Variants of a minibinder against small ribosomal subunit protein bS6

The target is small ribosomal subunit protein bS6 from a Chloroflexota bacterium.

Target sequence: MRDYELVFIAKPSLSDEEVEALTQRVSQLIANNGGEVAEVKPWGRKRLAYAIGDAREGHYVEVRFKMSPAATAELERGLKLTEDIIRYLFTKVGE

Starting binder: MSVFRAFYEYLKAIRRGDPEEIREAARRFRRLVERLLRRGERLAGILASESSDRPADKEELMRAAEEAERTGDPTVLVDALMEIMARR

A model of the two together, with the target as the first chain:
Amino acid sequence: MRDYELVFIAKPSLSDEEVEALTQRVSQLIANNGGEVAEVKPWGRKRLAYAIGDAREGHYVEVRFKMSPAATAELERGLKLTEDIIRYLFTKVGE
Amino acid sequence: MSVFRAFYEYLKAIRRGDPEEIREAARRFRRLVERLLRRGERLAGILASESSDRPADKEELMRAAEEAERTGDPTVLVDALMEIMARR
């Protein structure tokens, strides 16, 4: 098990409630891959430094979690299939 | 200090919301990436997936980290990393 960091950007059209639901789905995806969410920190609505399509802002959410390195490819695949996530950054923590 | 440790410290500085901590963490990150660029080494320690990076990626990250250092903008460095990863 290793520590990982995920920051994702949700579509600006989502309400705060929808972002929370999306975050729960991300947490479930991590759990389905044998991981354990340690902390969730929404950063709120922020302006994008690089526009993504028509979006000029988005909802940033930070998730710290533990997971087996063997499961990271499947997690990343699930993130790419999640339509409401317009960008994500998935990084190792420590080591 | 490894590059992904430096990035994690940058994220912690963002969480705390102290502009001086954010700028200092961005400066440390920039200096580490600069060292990797000078030595021809990879960014592999930051990225969760296994992929190679290019010198141009390191140069882009240094510019983004320099901007984060100057402005305290919480998103510019994160967005640069996301953009690099999206291109892969």

Every structure here was computed, and all binding outcomes were inferred from those predictions rather than measured.

1. Swapping Leu11 to Glu, in the binder's first helix, gave a large predicted loss. Leucine had rested against the target's Glu5 and Trp43, and the variant could not be placed reliably. A carboxylate probably suits neither the aromatic ring nor the neighboring acid.

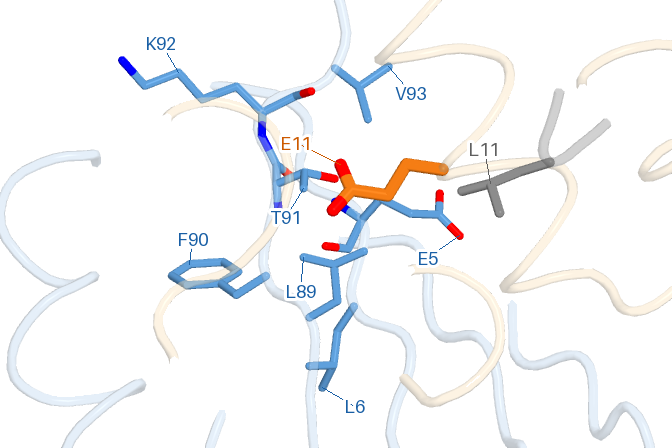
Leu11 to Glu, overlaid on the earlier pose near target Glu5 and Leu89, with the old side chain gray, the new one orange and target residues blue. Here and below, any dashes link polar atoms that lie close in one sampled model; the text counts only contacts that most of the models share.

2. Phe4 to Trp in helix 1, with Ser49 to Tyr in a loop, left predicted binding about level. Position 4 traded the target's Gly94 and Glu95 for Lys92. Serine had only grazed target Glu76, whereas tyrosine lay against Thr72, Glu76 and Phe90. The starting design remained the incumbent.

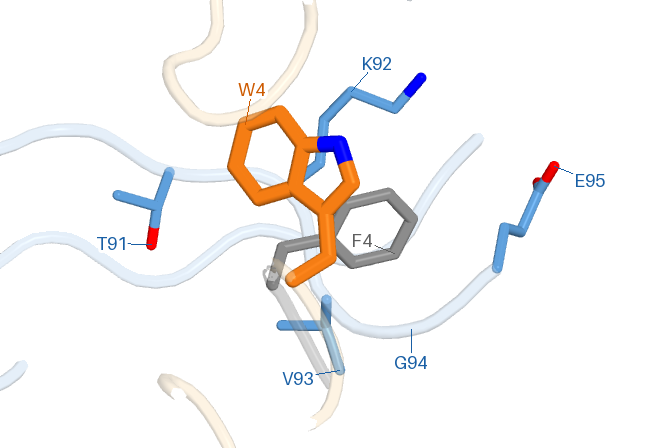
Phe4 to Trp beside target Lys92, Gly94 and Glu95.

3. Phe4 to Arg, with Ala80 to Trp in helix 4, came out far behind in the prediction. No dependable complex emerged. Alanine had sat against the target's Tyr50, where tryptophan may be too bulky, but neither swap was tested alone.

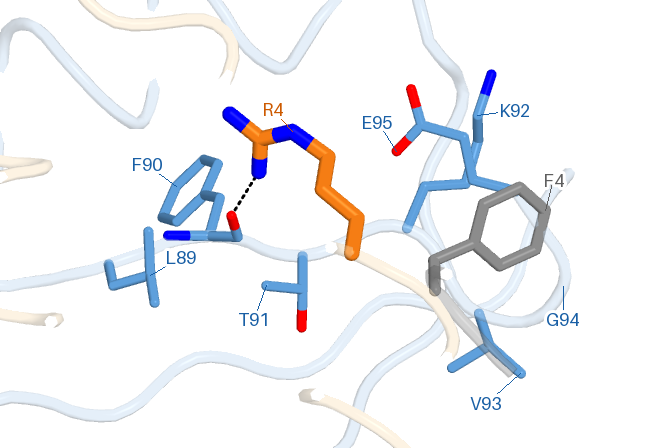
Phe4 to Arg near target Lys92, Val93, Gly94 and Glu95.

4. Two loop swaps, Ser49 to Glu and Thr75 to Asp, were predicted to weaken binding greatly. The binder's placement became uncertain. Glu49 could be repelled by the target's Glu76, while Asp75 might lose threonine's fit against target Lys46 and Tyr60.

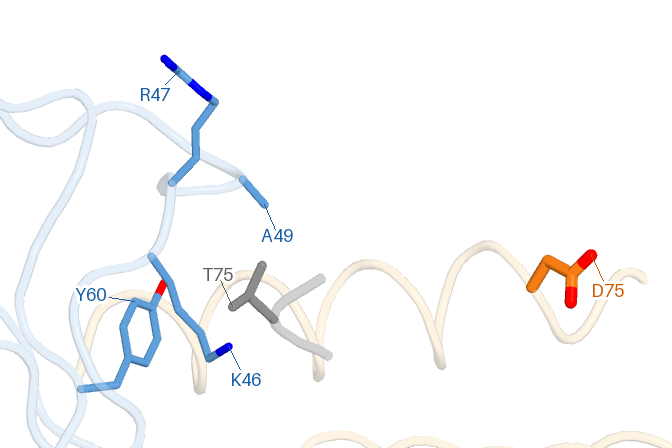
Thr75 to Asp, overlaid on the earlier pose near target Lys46 and Tyr60.

5. Phe4 to Arg, the loop swap Leu47 to Ile, and Ser49 to Tyr together gave a predicted gain, making a new incumbent. Arg4 kept contact with the target's Gly94 and Glu95 and added Lys92, despite lying near the like-charged Arg2. Ile47 only brushed target Phe90, Thr91 and Lys92, and Tyr49 only brushed Glu76. No single swap can take the credit, but tolerance of Arg4 here points to Trp80 as the trouble in variant 3.

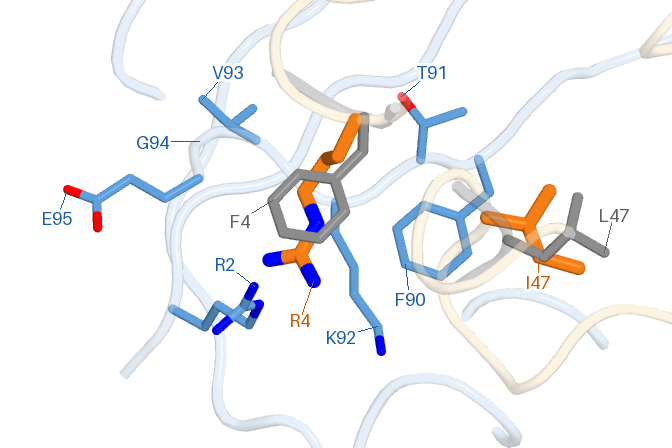
Phe4 to Arg and Leu47 to Ile, with target Arg2 and the stretch from Phe90 to Glu95.

6. With Tyr8 to Lys in helix 1, the variant was predicted to bind more weakly. Tyrosine had touched the target's Glu5 and Val93 and hydrogen-bonded to Arg64; lysine kept only Val93. Binder Arg15 also lost its salt bridge to target Glu39. A flexible, positive chain seems a poor substitute for a ring beside an arginine.

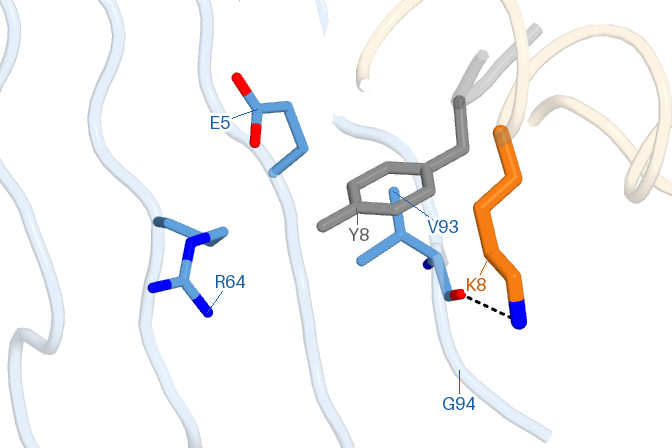
Tyr8 to Lys among target Glu5, Arg64 and Val93.

7. Arg15 to Ile in helix 1, with Ala80 to Asp, brought a large predicted loss. No trustworthy pose was found. Isoleucine could not reproduce arginine's salt bridges to the target's Glu5, Glu39 and Glu62, and aspartate put a charge where alanine had met target Tyr50. Either might be responsible.

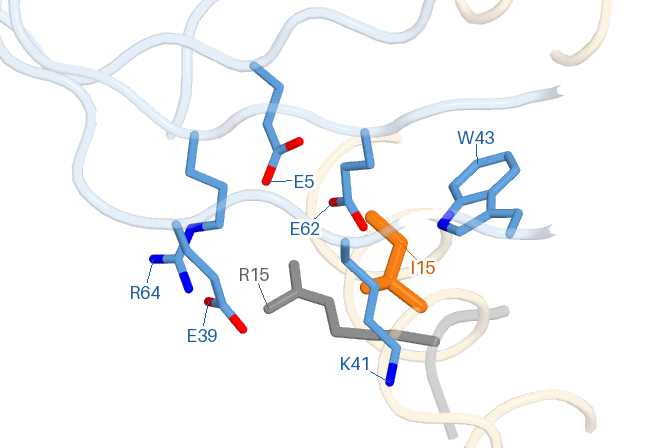
Arg15 to Ile, overlaid on the earlier pose near target Glu5, Glu39 and Glu62.

8. Asp79 to Glu, in helix 4, came out behind in the prediction. Glutamate kept the hydrogen bonds to the target's Tyr60 and Ala49 backbone, added one to the Tyr50 backbone and reached Leu48. Elsewhere, binder Glu60 lost its hydrogen bond to target Tyr50, and binder Ile46 left target Thr91. The longer chain may have nudged the binder out of register, despite its extra local contacts.

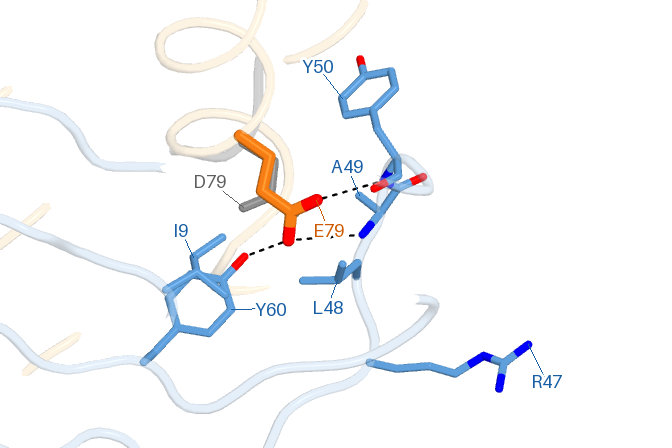
Asp79 to Glu beside target Leu48, Ala49, Tyr50 and Tyr60.

9. Arg15 to Asp, with Met82 to Phe in helix 4, was predicted to bind far more weakly. The model could not settle on a complex. Aspartate would face the target glutamates that arginine had paired with. Methionine had nestled among target Val7, Ile9, Arg87, Tyr88 and Leu89, where a rigid ring may not fit.

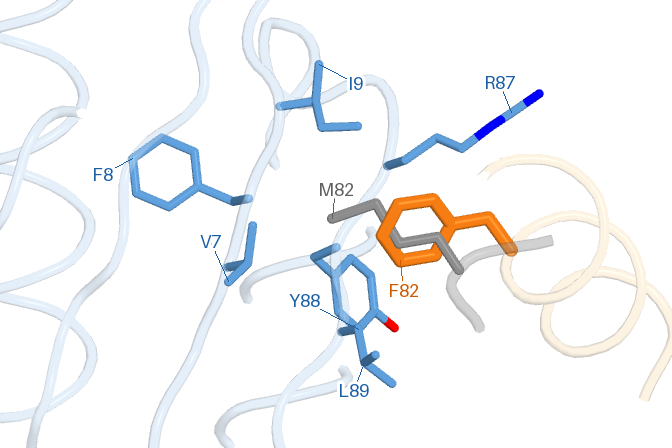
Met82 to Phe among target Val7, Ile9, Arg87, Tyr88 and Leu89.

10. Phe7 to Tyr in helix 1, with Met82 to Gln, fell far behind in the prediction. The binding pose was again unresolved. Phenylalanine had lain on the target's Leu89 and Thr91, so both swaps brought polar groups toward the hydrophobic surface around Leu89. Burying them without partners is a plausible cost.

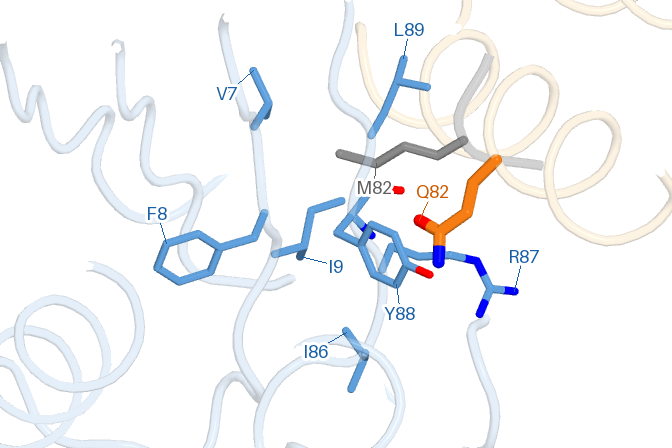
Met82 to Gln near target Val7, Ile9 and Leu89.

11. Arg15 to Ser, with Ile47 back to Leu, was predicted to strengthen binding, and both swaps were kept. Serine gave up the salt bridges and only skimmed the target's Lys41, Trp43 and Glu62, but it also removed a positive charge near target Arg64. Leu47 made no lasting contact. Binder Leu11 gained target Val7 and binder Thr75 hydrogen-bonded to the target's Arg47 backbone, while binder Tyr8 lost its bond to Arg64. The salt bridges were evidently dispensable, so their loss alone is unlikely to explain variant 7.

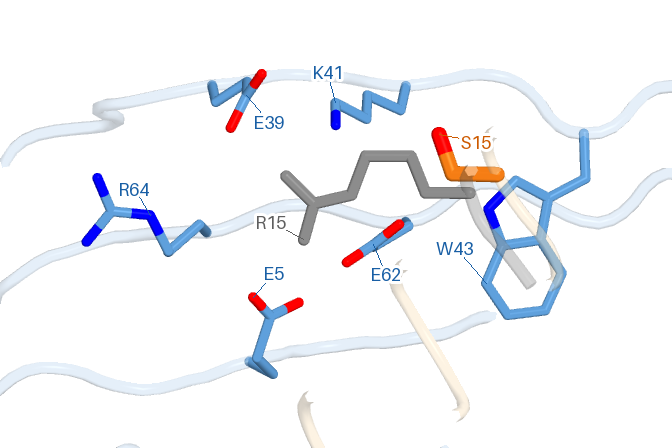
Arg15 to Ser near target Lys41, Trp43, Glu62 and Arg64.

12. A large predicted loss followed Glu83 to Asp in helix 4. The salt bridge to the target's Arg87 survived, but the packing against Tyr50 did not. Shorter reach and aspartate's lower helix propensity may both contribute, though the contacts hardly explain so steep a drop.

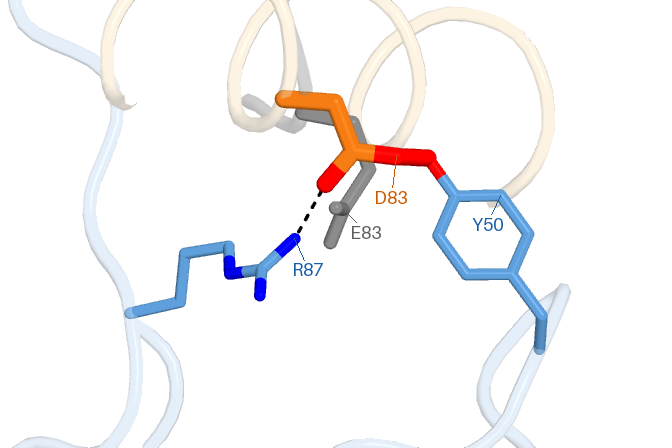
Glu83 to Asp with target Tyr50 and Arg87.

13. Arg4 to Phe, with Val76 to Pro at the start of helix 4, was predicted to weaken binding sharply. No credible pose remained. Arginine had hydrogen-bonded to the backbone of target Gly94 and Glu95, and valine had touched target Ala49. Since the starting design accommodated Phe4, proline is the likelier cause, perhaps through its constrained backbone.

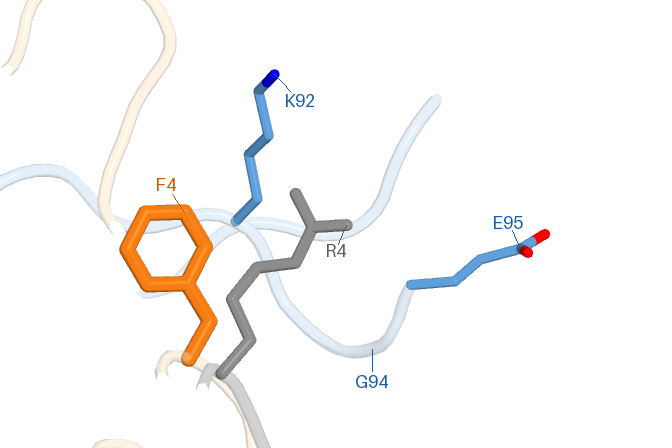
Arg4 to Phe, overlaid on the earlier pose near target Lys92, Gly94 and Glu95.

14. Ala80 to Ile and Glu83 to Ile together came out far behind in the prediction, with no well-defined complex. Both original residues had touched the target's Tyr50, and glutamate had also paired with Arg87. Branched side chains may crowd the tyrosine, and isoleucine cannot form the salt bridge.

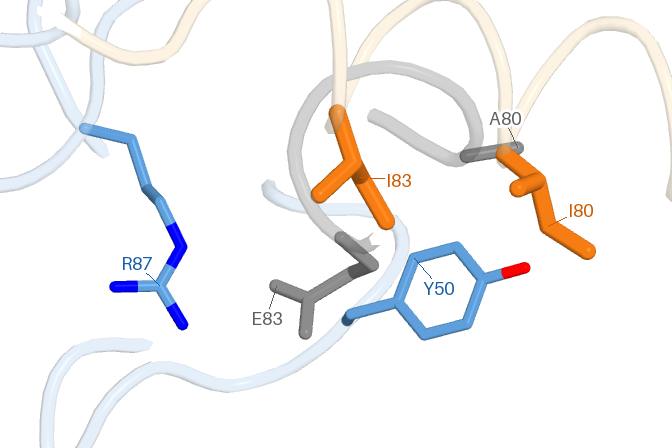
Glu83 to Ile and Ala80 to Ile, overlaid on the earlier pose beside target Tyr50 and Arg87.

15. Ile14 to Val, in helix 1, gave a predicted gain and became the incumbent. Both residues leaned on the target's Trp43. The smaller one may sit more comfortably against the ring, but the contacts show no difference.

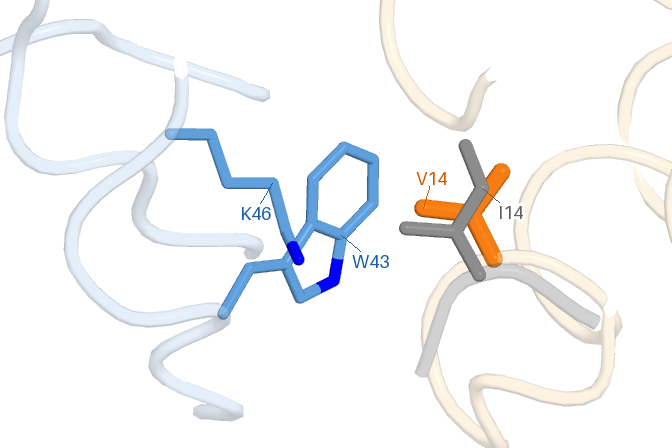
Ile14 to Val near target Trp43 and Lys46.

16. Arg4 to Asn, with Glu60 to Phe in helix 3, came out ahead in the prediction, and both swaps were retained. Arginine had stretched along target residues Lys92 to Glu95, close to the positive charges of Arg2 and Lys92. Neutral asparagine instead touched Lys92 and hydrogen-bonded to its backbone. Phe60 replaced a hydrogen bond to target Tyr50 with packing against it. Binder Arg5 and Val78 gained target Gly94 and Val7, respectively, while binder Ile46 left target Thr91. Charge relief, aromatic contact or both could explain the gain.

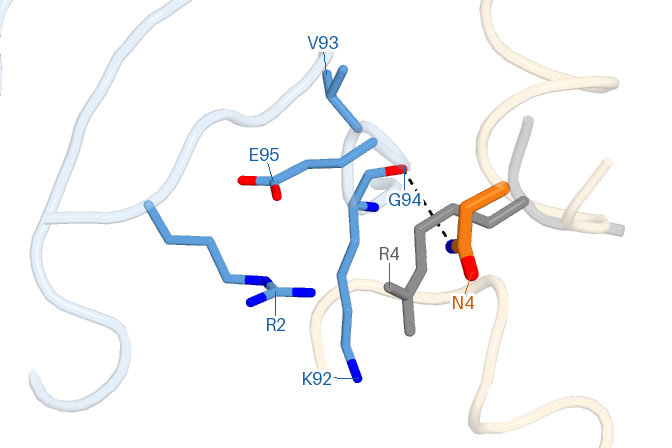
Arg4 to Asn near target Arg2 and Lys92 through Glu95.

Variant 16 was the best design overall, with a confidently modelled interface and a large predicted gain over the start. It carried Asn4, Val14, Ser15, Tyr49 and Phe60.

Final binder: MSVNRAFYEYLKAVSRGDPEEIREAARRFRRLVERLLRRGERLAGILAYESSDRPADKEFLMRAAEEAERTGDPTVLVDALMEIMARR

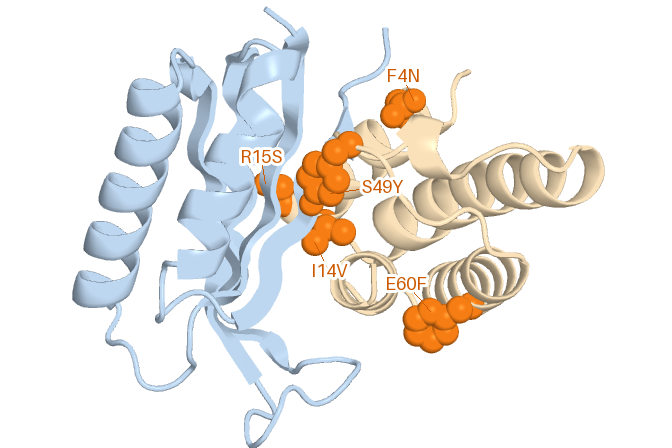
The final complex, with the target pale blue, the binder pale orange and side chains that differ from the start shown as orange spheres.

The predictions favored nonpolar cover for the target's Val7, Ile9, Trp43 and Leu89, supplied by binder Phe7, Leu11, Val14, Val78, Leu81 and Met82. They also favored binder Tyr8 over lysine beside target Glu5, Arg64 and Val93. Binder Ile46 and Ala48, never varied, made backbone hydrogen bonds to target Lys92 and Phe90.

Around the target's Tyr50, side-chain length appeared to matter. The preferred binder had Asp79 bonding to target Ala49 and Tyr60, a small Ala80, and Glu83 reaching target Arg87. Binder Phe60 against Tyr50, and neutral polar residues at binder positions 4 and 15, were favored only in combination with other swaps.

On single-swap evidence, the predictions argued against Glu11, Lys8, Glu79 and Asp83 in the binder. Less certainly, since these came in pairs, they argued against bulk or charge at 80, polar groups at 7 and 82, a ring at 82, proline at 76 and acids at 15, 49 and 75.